Designing a minibinder against a bacterial PpiC-type isomerase

The starting design is a 94-residue minibinder that lays its second helix against a bacterial PpiC-type peptidyl-prolyl cis-trans isomerase. Every structure and outcome here is a model's prediction, not an experimental measurement.

Starting design: MSEEYYTSEELIEAIEEAIEEIENNIEDIEEPLTERELFELEIFLDMLERKVENGDYEVEIIDDIIKAIVPFGPNKQGRRIIRRKLREIIRMLR

Target: MSLGTEEYRIGEIFLAATEENKPQVFANAEKIVEQLKQGGSFVAYARQYSEASTAAVGGDLGWIRLAQLPTELATTAASMGPGQLAGPVEIRGGFSILYLIDKREGHHHHHH

Computed backbone of the complex, before any changes:
């Protein structure tokens, strides 16, 4: 059990959706997930398809705590291991595809 | 590949330039940022703050983060958030 704050390094691809086009955007997100599972580069797909401003950095959110994420993404990330892909996850405003790049404990004082 | 790093003074200058760029913006969008936009802005500001906390001043990475922050500057709410946080980060460097 971690005694400090766990940190997650997460990649995200975000596709915006309205209530009217949600089914189509979900289908598009599923196609992206399928291509990523077949070996596509997450960074390349984020730059090409993500509608979040983080597309500019390949979808990389950096090292974050789960509390910084929308609830749906935090719940999903908490169940992931490094190298895993998850999604599409419905959130406010659209769908996200997550990739867990790495995970670390918030305390590194084990070597004092 | 060769990595270039800012000194603290150079990083302060880079952040001051970002503040100047958002303050010189002629747009003044009054509509609040969406929840998604706020999330994205806060992610980038947190990235920058953590780089400063950790002494990790790699130029390419810092510049990429700053480039992602500046486009929120036309929004009145975004500009206010950016100005406040960047000034806080400058204080950490001085």
């Amino acid at each position: 059990m971690s005694l400090g704050t766990e940190e997650y390094r997460i990649g995200e691809i975000f596709l915006a959706a309205t209530e009217e086009n949600k089914p189509q955007v979900f289908a598009n997100a599923e196609k992206i997930v399928e291509q990523l599972k077949q070996g596509g580069s997450f960074v390349a797909y984020a730059r090409q398809y993500s509608e979040a401003s983080t597309a500019a950095v390949g979808g990389d959110l950096g090292w974050i705590r789960l509390a910084q994420l929308p609830t749906e993404l935090a719940t999903t990330a908490a169940s992931m291991g490094p190298g895993q892909l998850a999604g599409p996850v419905e959130i406010r405003g659209g769908f996200s595809i997550l990739y867990l790049i790495d995970k670390r404990e918030g305390h590194h004082h084990h070597h004092h | 590949m060769s990595e270039e790093y800012y000194t603290s003074e150079e990083l302060i200058e880079a952040i001051e330039e970002a503040i100047e760029e958002i303050e010189n913006n002629i747009e003044d969008i009054e509509e609040p940022l969406t929840e998604r936009e706020l999330f994205e802005l806060e992610i980038f500001l947190d990235m920058l703050e953590r780089k400063v906390e950790n002494g990790d001043y790699e130029v390419e990475i810092i510049d990429d983060i700053i480039k992602a922050i500046v486009p929120f500057g036309p929004n009145k709410q975004g500009r206010r958030i950016i100005r406040r946080k960047l000034r806080e980060i400058i204080r950490m460097l001085r």

Along that helix, Glu35, Arg36 and Arg50 form salt bridges with the target's Arg92, Glu12 and Glu7, respectively. The binder's Phe39, Ile43, Phe44 and Met47 supply nonpolar contact, while its Glu40 and Asp46 hydrogen-bond to target Ser53 and Gln68. Each round makes one or more swaps in the best binder so far, the incumbent, and is judged against it.

Problem: What happens with aspartate in place of Glu40, in helix 2?

Solution: The swap is predicted to be harmless, but the incumbent stays. The shorter acid loses target Ala52 and the Ser53 side-chain hydrogen bond, and binder Phe39 leaves target Pro70. Keeping the bond to the target's Ser53 backbone while settling against Ser53 and Thr54 may compensate.

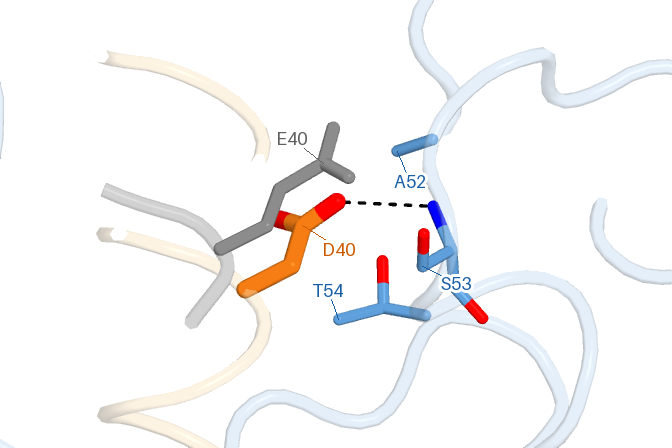
Aspartate (orange) in place of Glu40 (gray), with target Ala52, Ser53 and Thr54 (blue). Each close-up shows one of several predicted models, with close polar atoms joined by dashes; only those that persist from model to model count as bonds in the text.

Problem: How does methionine fare in place of Ile43, in the same helix?

Solution: It gives a far poorer predicted binder. Isoleucine rests on target Leu61, whereas the variant cannot be placed reliably. Both side chains are nonpolar, so the compact, branched shape may matter.

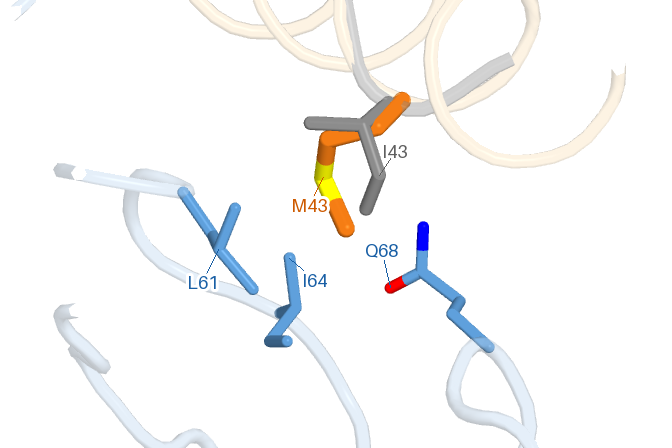
Methionine in place of Ile43, overlaid on the incumbent's pose, with target Leu61, Ile64 and Gln68.

Problem: What about asparagine in place of Asp46, also in helix 2?

Solution: The calculation favors it, and it becomes the incumbent. A hydrogen bond to target Gln68 gives way to one with the backbone of target Trp63. Unlike a carboxylate, an amide can donate a hydrogen bond, which may suit this strand.

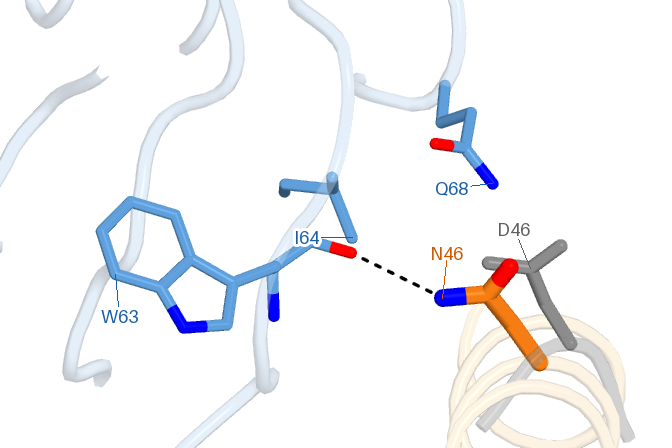
Asparagine in place of Asp46, with target Trp63, Ile64 and Gln68.

Problem: What does glutamate do in place of Arg84, in helix 4?

Solution: The prediction hardly moves, and the swap is not kept. Neither residue makes lasting contact with the target, which probably explains why the charge reversal is tolerated.

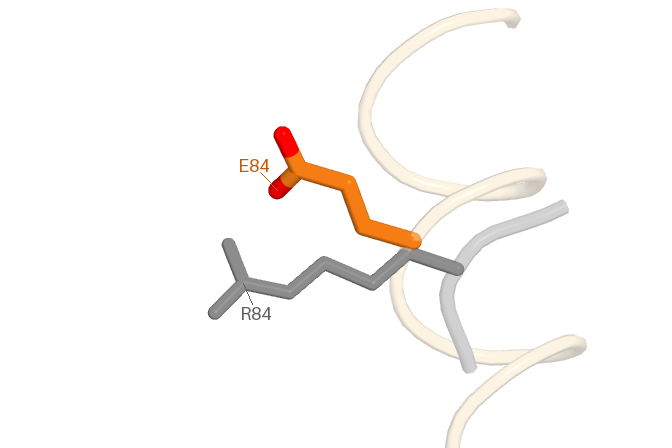
Glutamate in place of Arg84, with no target residue near enough to show.

Problem: How does leucine fare in place of Phe44, in helix 2?

Solution: It is predicted to be helpful and is carried forward. Phenylalanine lies against target Ser53 and Thr54, leucine against Thr54 alone. Binder Asn46 loses its bond to target Trp63, but helix 3 joins in: its Asp64 forms a salt bridge with target Arg47, and its Phe72 meets target Ser53. The smaller side chain may let that helix approach.

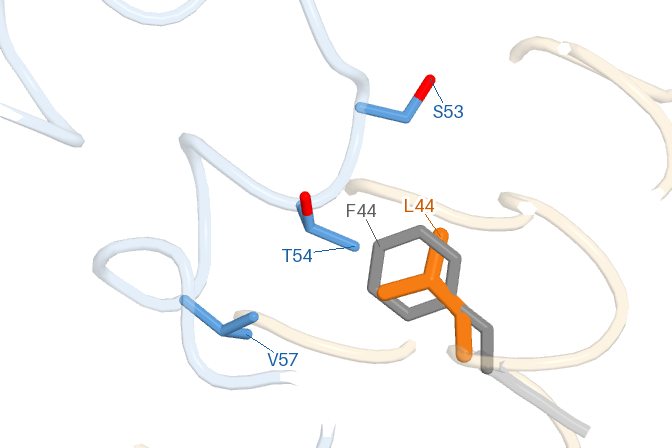
Leucine in place of Phe44, with target Ser53, Thr54 and Val57.

Problem: What follows from glutamate in place of Ile26, in a binder loop?

Solution: The design is far less likely to bind, by the model. Neither residue holds onto the target, yet the pose shifts. Binder Glu3, Tyr6 and Glu10 reach target Arg9, Val57 and Arg47, while the Asp64 and Phe72 contacts from helix 3 vanish. Isoleucine may be supporting the binder's own fold.

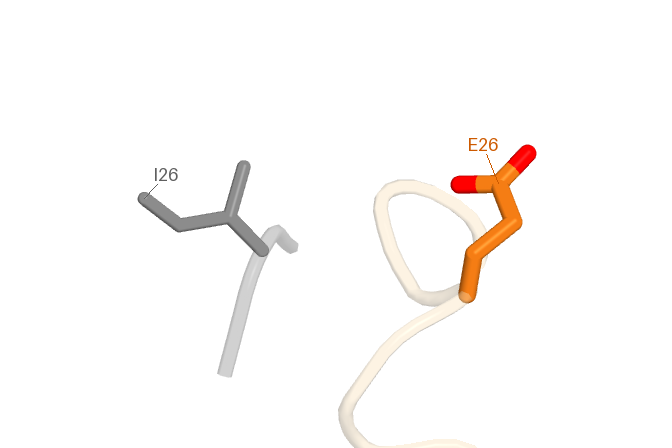
Glutamate in place of Ile26, with the old binder overlaid on the new pose and no target residue nearby.

Problem: What if helix 2 takes arginine in place of Glu40, tyrosine in place of Glu42 and glutamate in place of Arg50?

Solution: The calculation strongly disfavors the set and finds no dependable pose. In the incumbent, Glu40 engages target Ala52 and Ser53, Arg50 pairs with target Glu7, and Glu42 has no regular partner. Either charge reversal could hurt, but this round cannot separate the swaps.

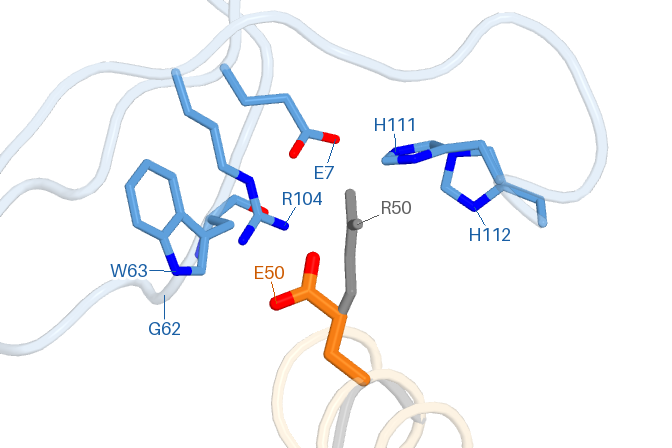
Glutamate in place of Arg50, overlaid on the incumbent's pose, with target Glu7, Trp63 and Arg104.

Problem: What about tyrosine in place of Ile43, with phenylalanine in place of both Arg50 and helix 3's Ile65?

Solution: This is a much poorer predicted binder, and its placement is uncertain. The original Ile43 and Arg50 engage target Leu61 and Glu7, while binder Ile65 only grazes target Val57. The rings may crowd the interface, though none can be blamed alone.

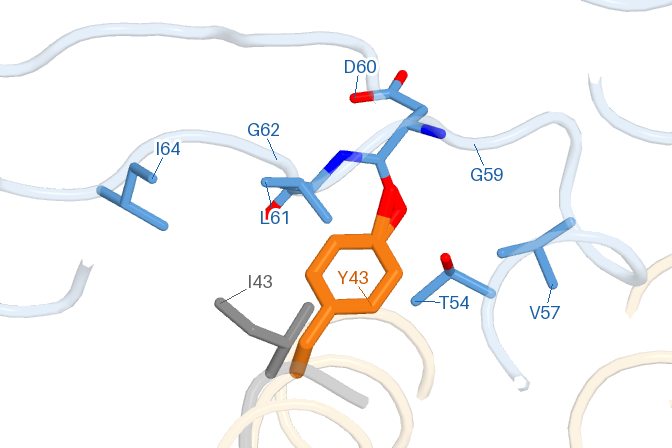
Tyrosine in place of Ile43, with target Thr54, Val57, Leu61 and Ile64.

Problem: What does asparagine do in place of Glu42, in helix 2?

Solution: The calculation is indifferent, so glutamate stays. Although this is the binding helix, neither side chain consistently reaches the target.

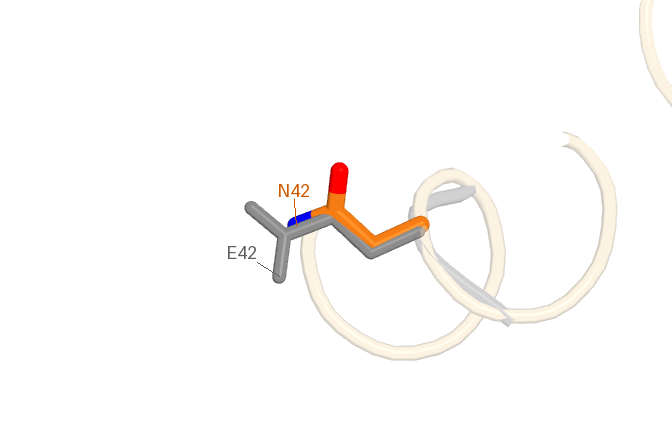
Asparagine in place of Glu42, with no target residue close enough to draw.

Problem: And asparagine in place of Arg36, earlier in that helix?

Solution: It is predicted to be very harmful. Arginine pairs with target Glu12 and leans on target Phe14; with asparagine, no convincing pose emerges. A short, neutral amide presumably fills neither role.

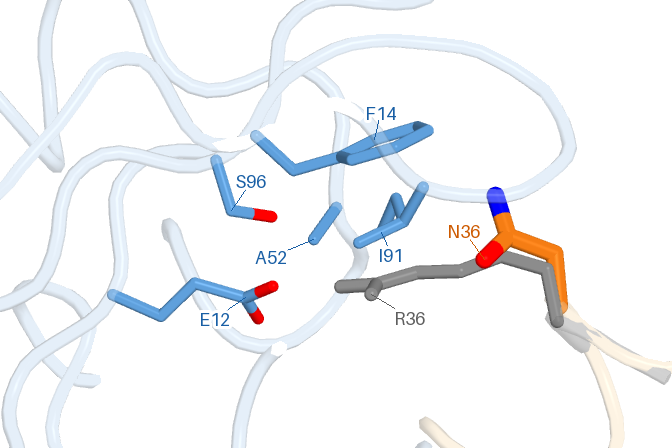
Asparagine in place of Arg36, overlaid on the incumbent's pose, with target Glu12 and Phe14.

Problem: What happens in helix 2 with lysine in place of Arg36, tryptophan in place of Leu44 and aspartate in place of Glu53?

Solution: By the model, binding becomes far less likely, with no trustworthy placement. Lysine keeps the charge but may fit target Glu12 and Phe14 less well, and tryptophan may be too bulky beside target Thr54. Binder Glu53 merely brushes the target's histidine tag. The individual effects remain unresolved.

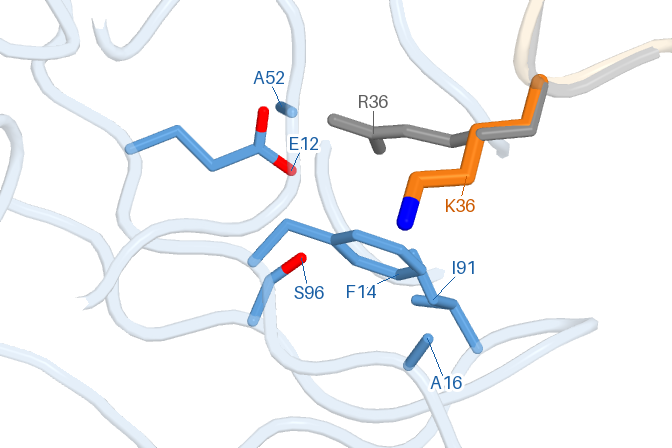
Lysine in place of Arg36, overlaid on the incumbent's pose, with target Glu12 and Phe14.

Problem: How does arginine in place of Glu40 fare on its own?

Solution: It is heavily disfavored by the calculation, which cannot settle on a pose. Glutamate nestles against target Ala52 and Ser53, hydrogen-bonding to the serine's backbone and side chain. Arginine, a long, positive donor, probably cannot stand in for that acceptor.

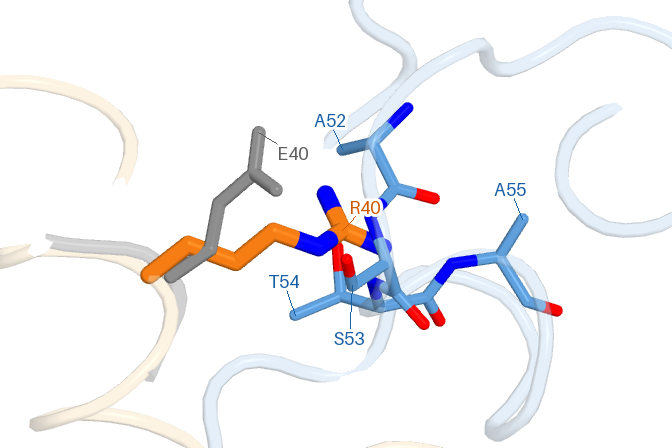
Arginine in place of Glu40, overlaid on the incumbent's pose, with target Ala52, Ser53 and Thr54.

Problem: What about isoleucine in place of Glu40, alanine in place of Ile43 and aspartate in place of Glu53?

Solution: The result is a far poorer predicted binder, without a reliable pose. Isoleucine's side chain cannot hydrogen-bond to target Ser53, and alanine offers target Leu61 less surface. Either seems a likelier cause than shortening the binder's peripheral Glu53, but none is isolated.

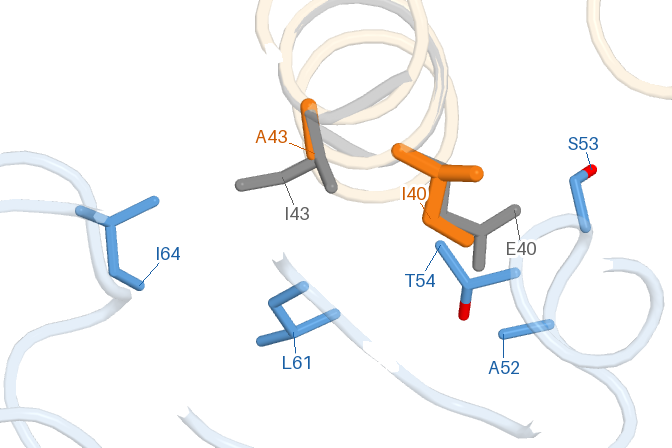
Isoleucine and alanine in place of Glu40 and Ile43, overlaid on the incumbent's pose, with target Ser53 and Leu61.

Problem: What does leucine do in place of Ala14, in helix 1?

Solution: It is predicted to be harmless, with no clear gain, and is left behind. Neither residue has a stable target contact, and the binder apparently accommodates the bulk.

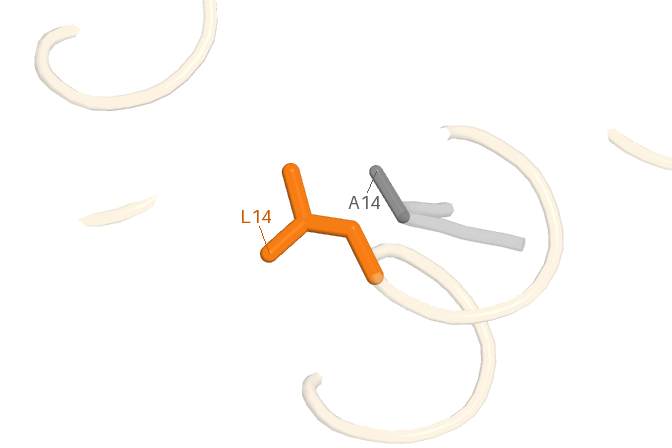
Leucine in place of Ala14, with no target residue in range.

Problem: How does isoleucine fare in place of Phe39, in helix 2?

Solution: The calculation disfavors it sharply. The ring covers target Leu69 and Pro70, whereas isoleucine reaches only the proline. This nonpolar loop seems to need the broader side chain.

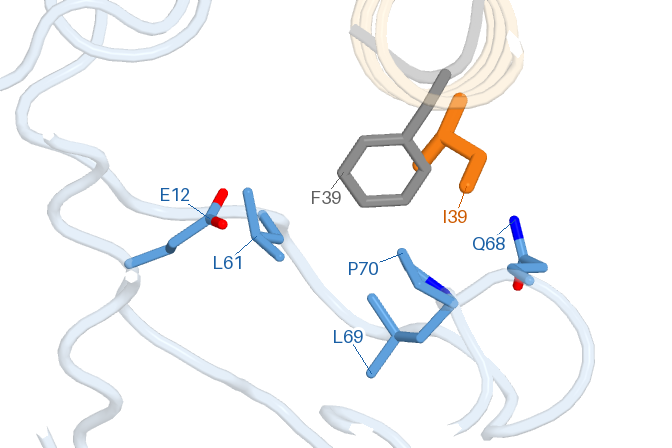
Isoleucine in place of Phe39, with target Gln68, Leu69 and Pro70.

Problem: What follows from glycine in place of Glu35, early in helix 2?

Solution: The swap is predicted to be harmful. The salt bridge to target Arg92 disappears with nothing replacing it, and flexible glycine may also loosen the helix.

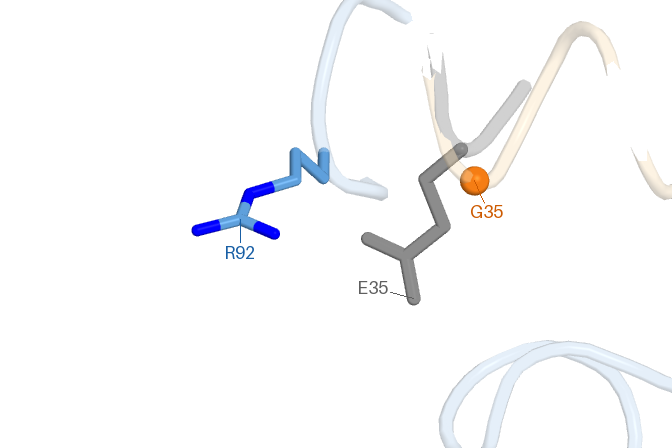
Glycine in place of Glu35, with target Arg92.

Problem: With Asn46 and Leu44 now in the binder, what does aspartate do in place of Glu40?

Solution: Again the design is about as likely to bind, by the model, and glutamate stays. Aspartate loses the bond to target Ser53's side chain but keeps the backbone bond and still lies against target Ala52 and Ser53. That backbone bond may be the more important one.

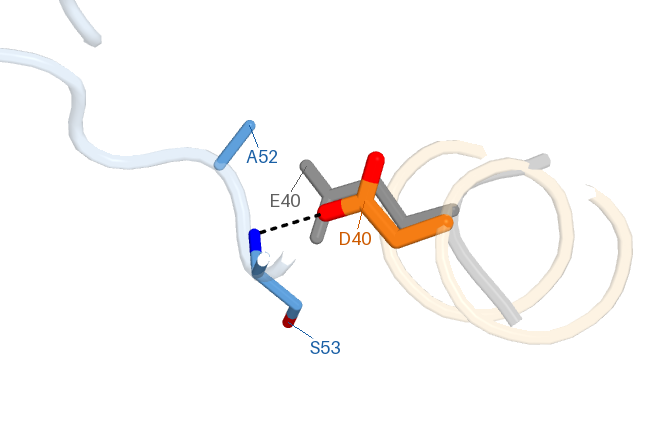
Aspartate in place of Glu40, with target Ala52 and Ser53.

Problem: What if helix 2 takes glutamine in place of Arg50, tyrosine in place of Lys51 and glutamate in place of Asn54?

Solution: This is a better predicted binder and becomes the incumbent. Binder Arg50 pairs with target Glu7 but sits near the target's like-charged Arg104. Glutamine instead rests on target Trp63 and hydrogen-bonds to its backbone. At previously unengaged positions, Tyr51 just skims target Arg9, and Glu54 forms a salt bridge with target Arg104. Better charge matching may explain the gain, but the credit belongs to the set.

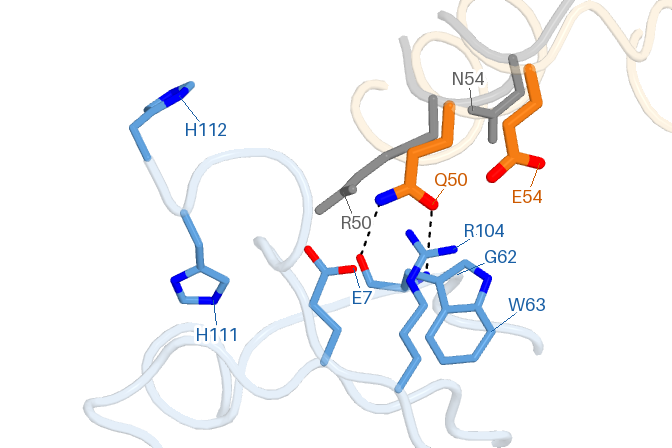
Glutamine and glutamate in place of Arg50 and Asn54, with target Glu7, Trp63 and Arg104.

The best design overall carries Leu44, Asn46, Gln50, Tyr51 and Glu54. It is a far better predicted binder than the start, with a confidently modelled interface.

Final design: MSEEYYTSEELIEAIEEAIEEIENNIEDIEEPLTERELFELEILLNMLEQYVEEGDYEVEIIDDIIKAIVPFGPNKQGRRIIRRKLREIIRMLR

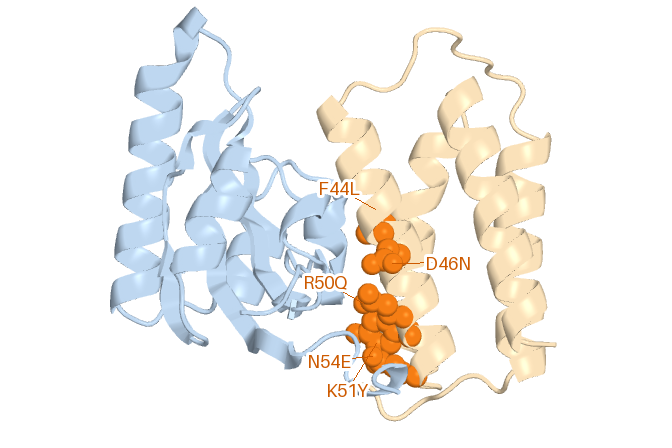
The final complex, with the target pale blue, the binder pale orange and the changed side chains as orange spheres.

What, then, does this target want? The predictions favor a helix with a closely fitted nonpolar center: aromatic Phe39 on target Leu69 and Pro70, branched Ile43 on target Leu61, modest Leu44 on target Thr54, and Met47 across target Val57, Asp60 and Leu61.

Around that center, they favor an acid at binder position 35 for target Arg92, arginine at 36 for target Glu12 and Phe14, and either acid at 40 for target Ser53. Neutral Gln50 and acidic Glu54, favored as a set with Tyr51, meet target Trp63 and Arg104, while helix 3 adds Asp64 and Phe72.

In the binder, the predictions argue against a positive charge at 40, stripping the charged side chains from 35 or 36, and assuming that any nonpolar residue will do at 39 or 43. They also warn against an acid in place of Ile26, even though it lies outside the interface.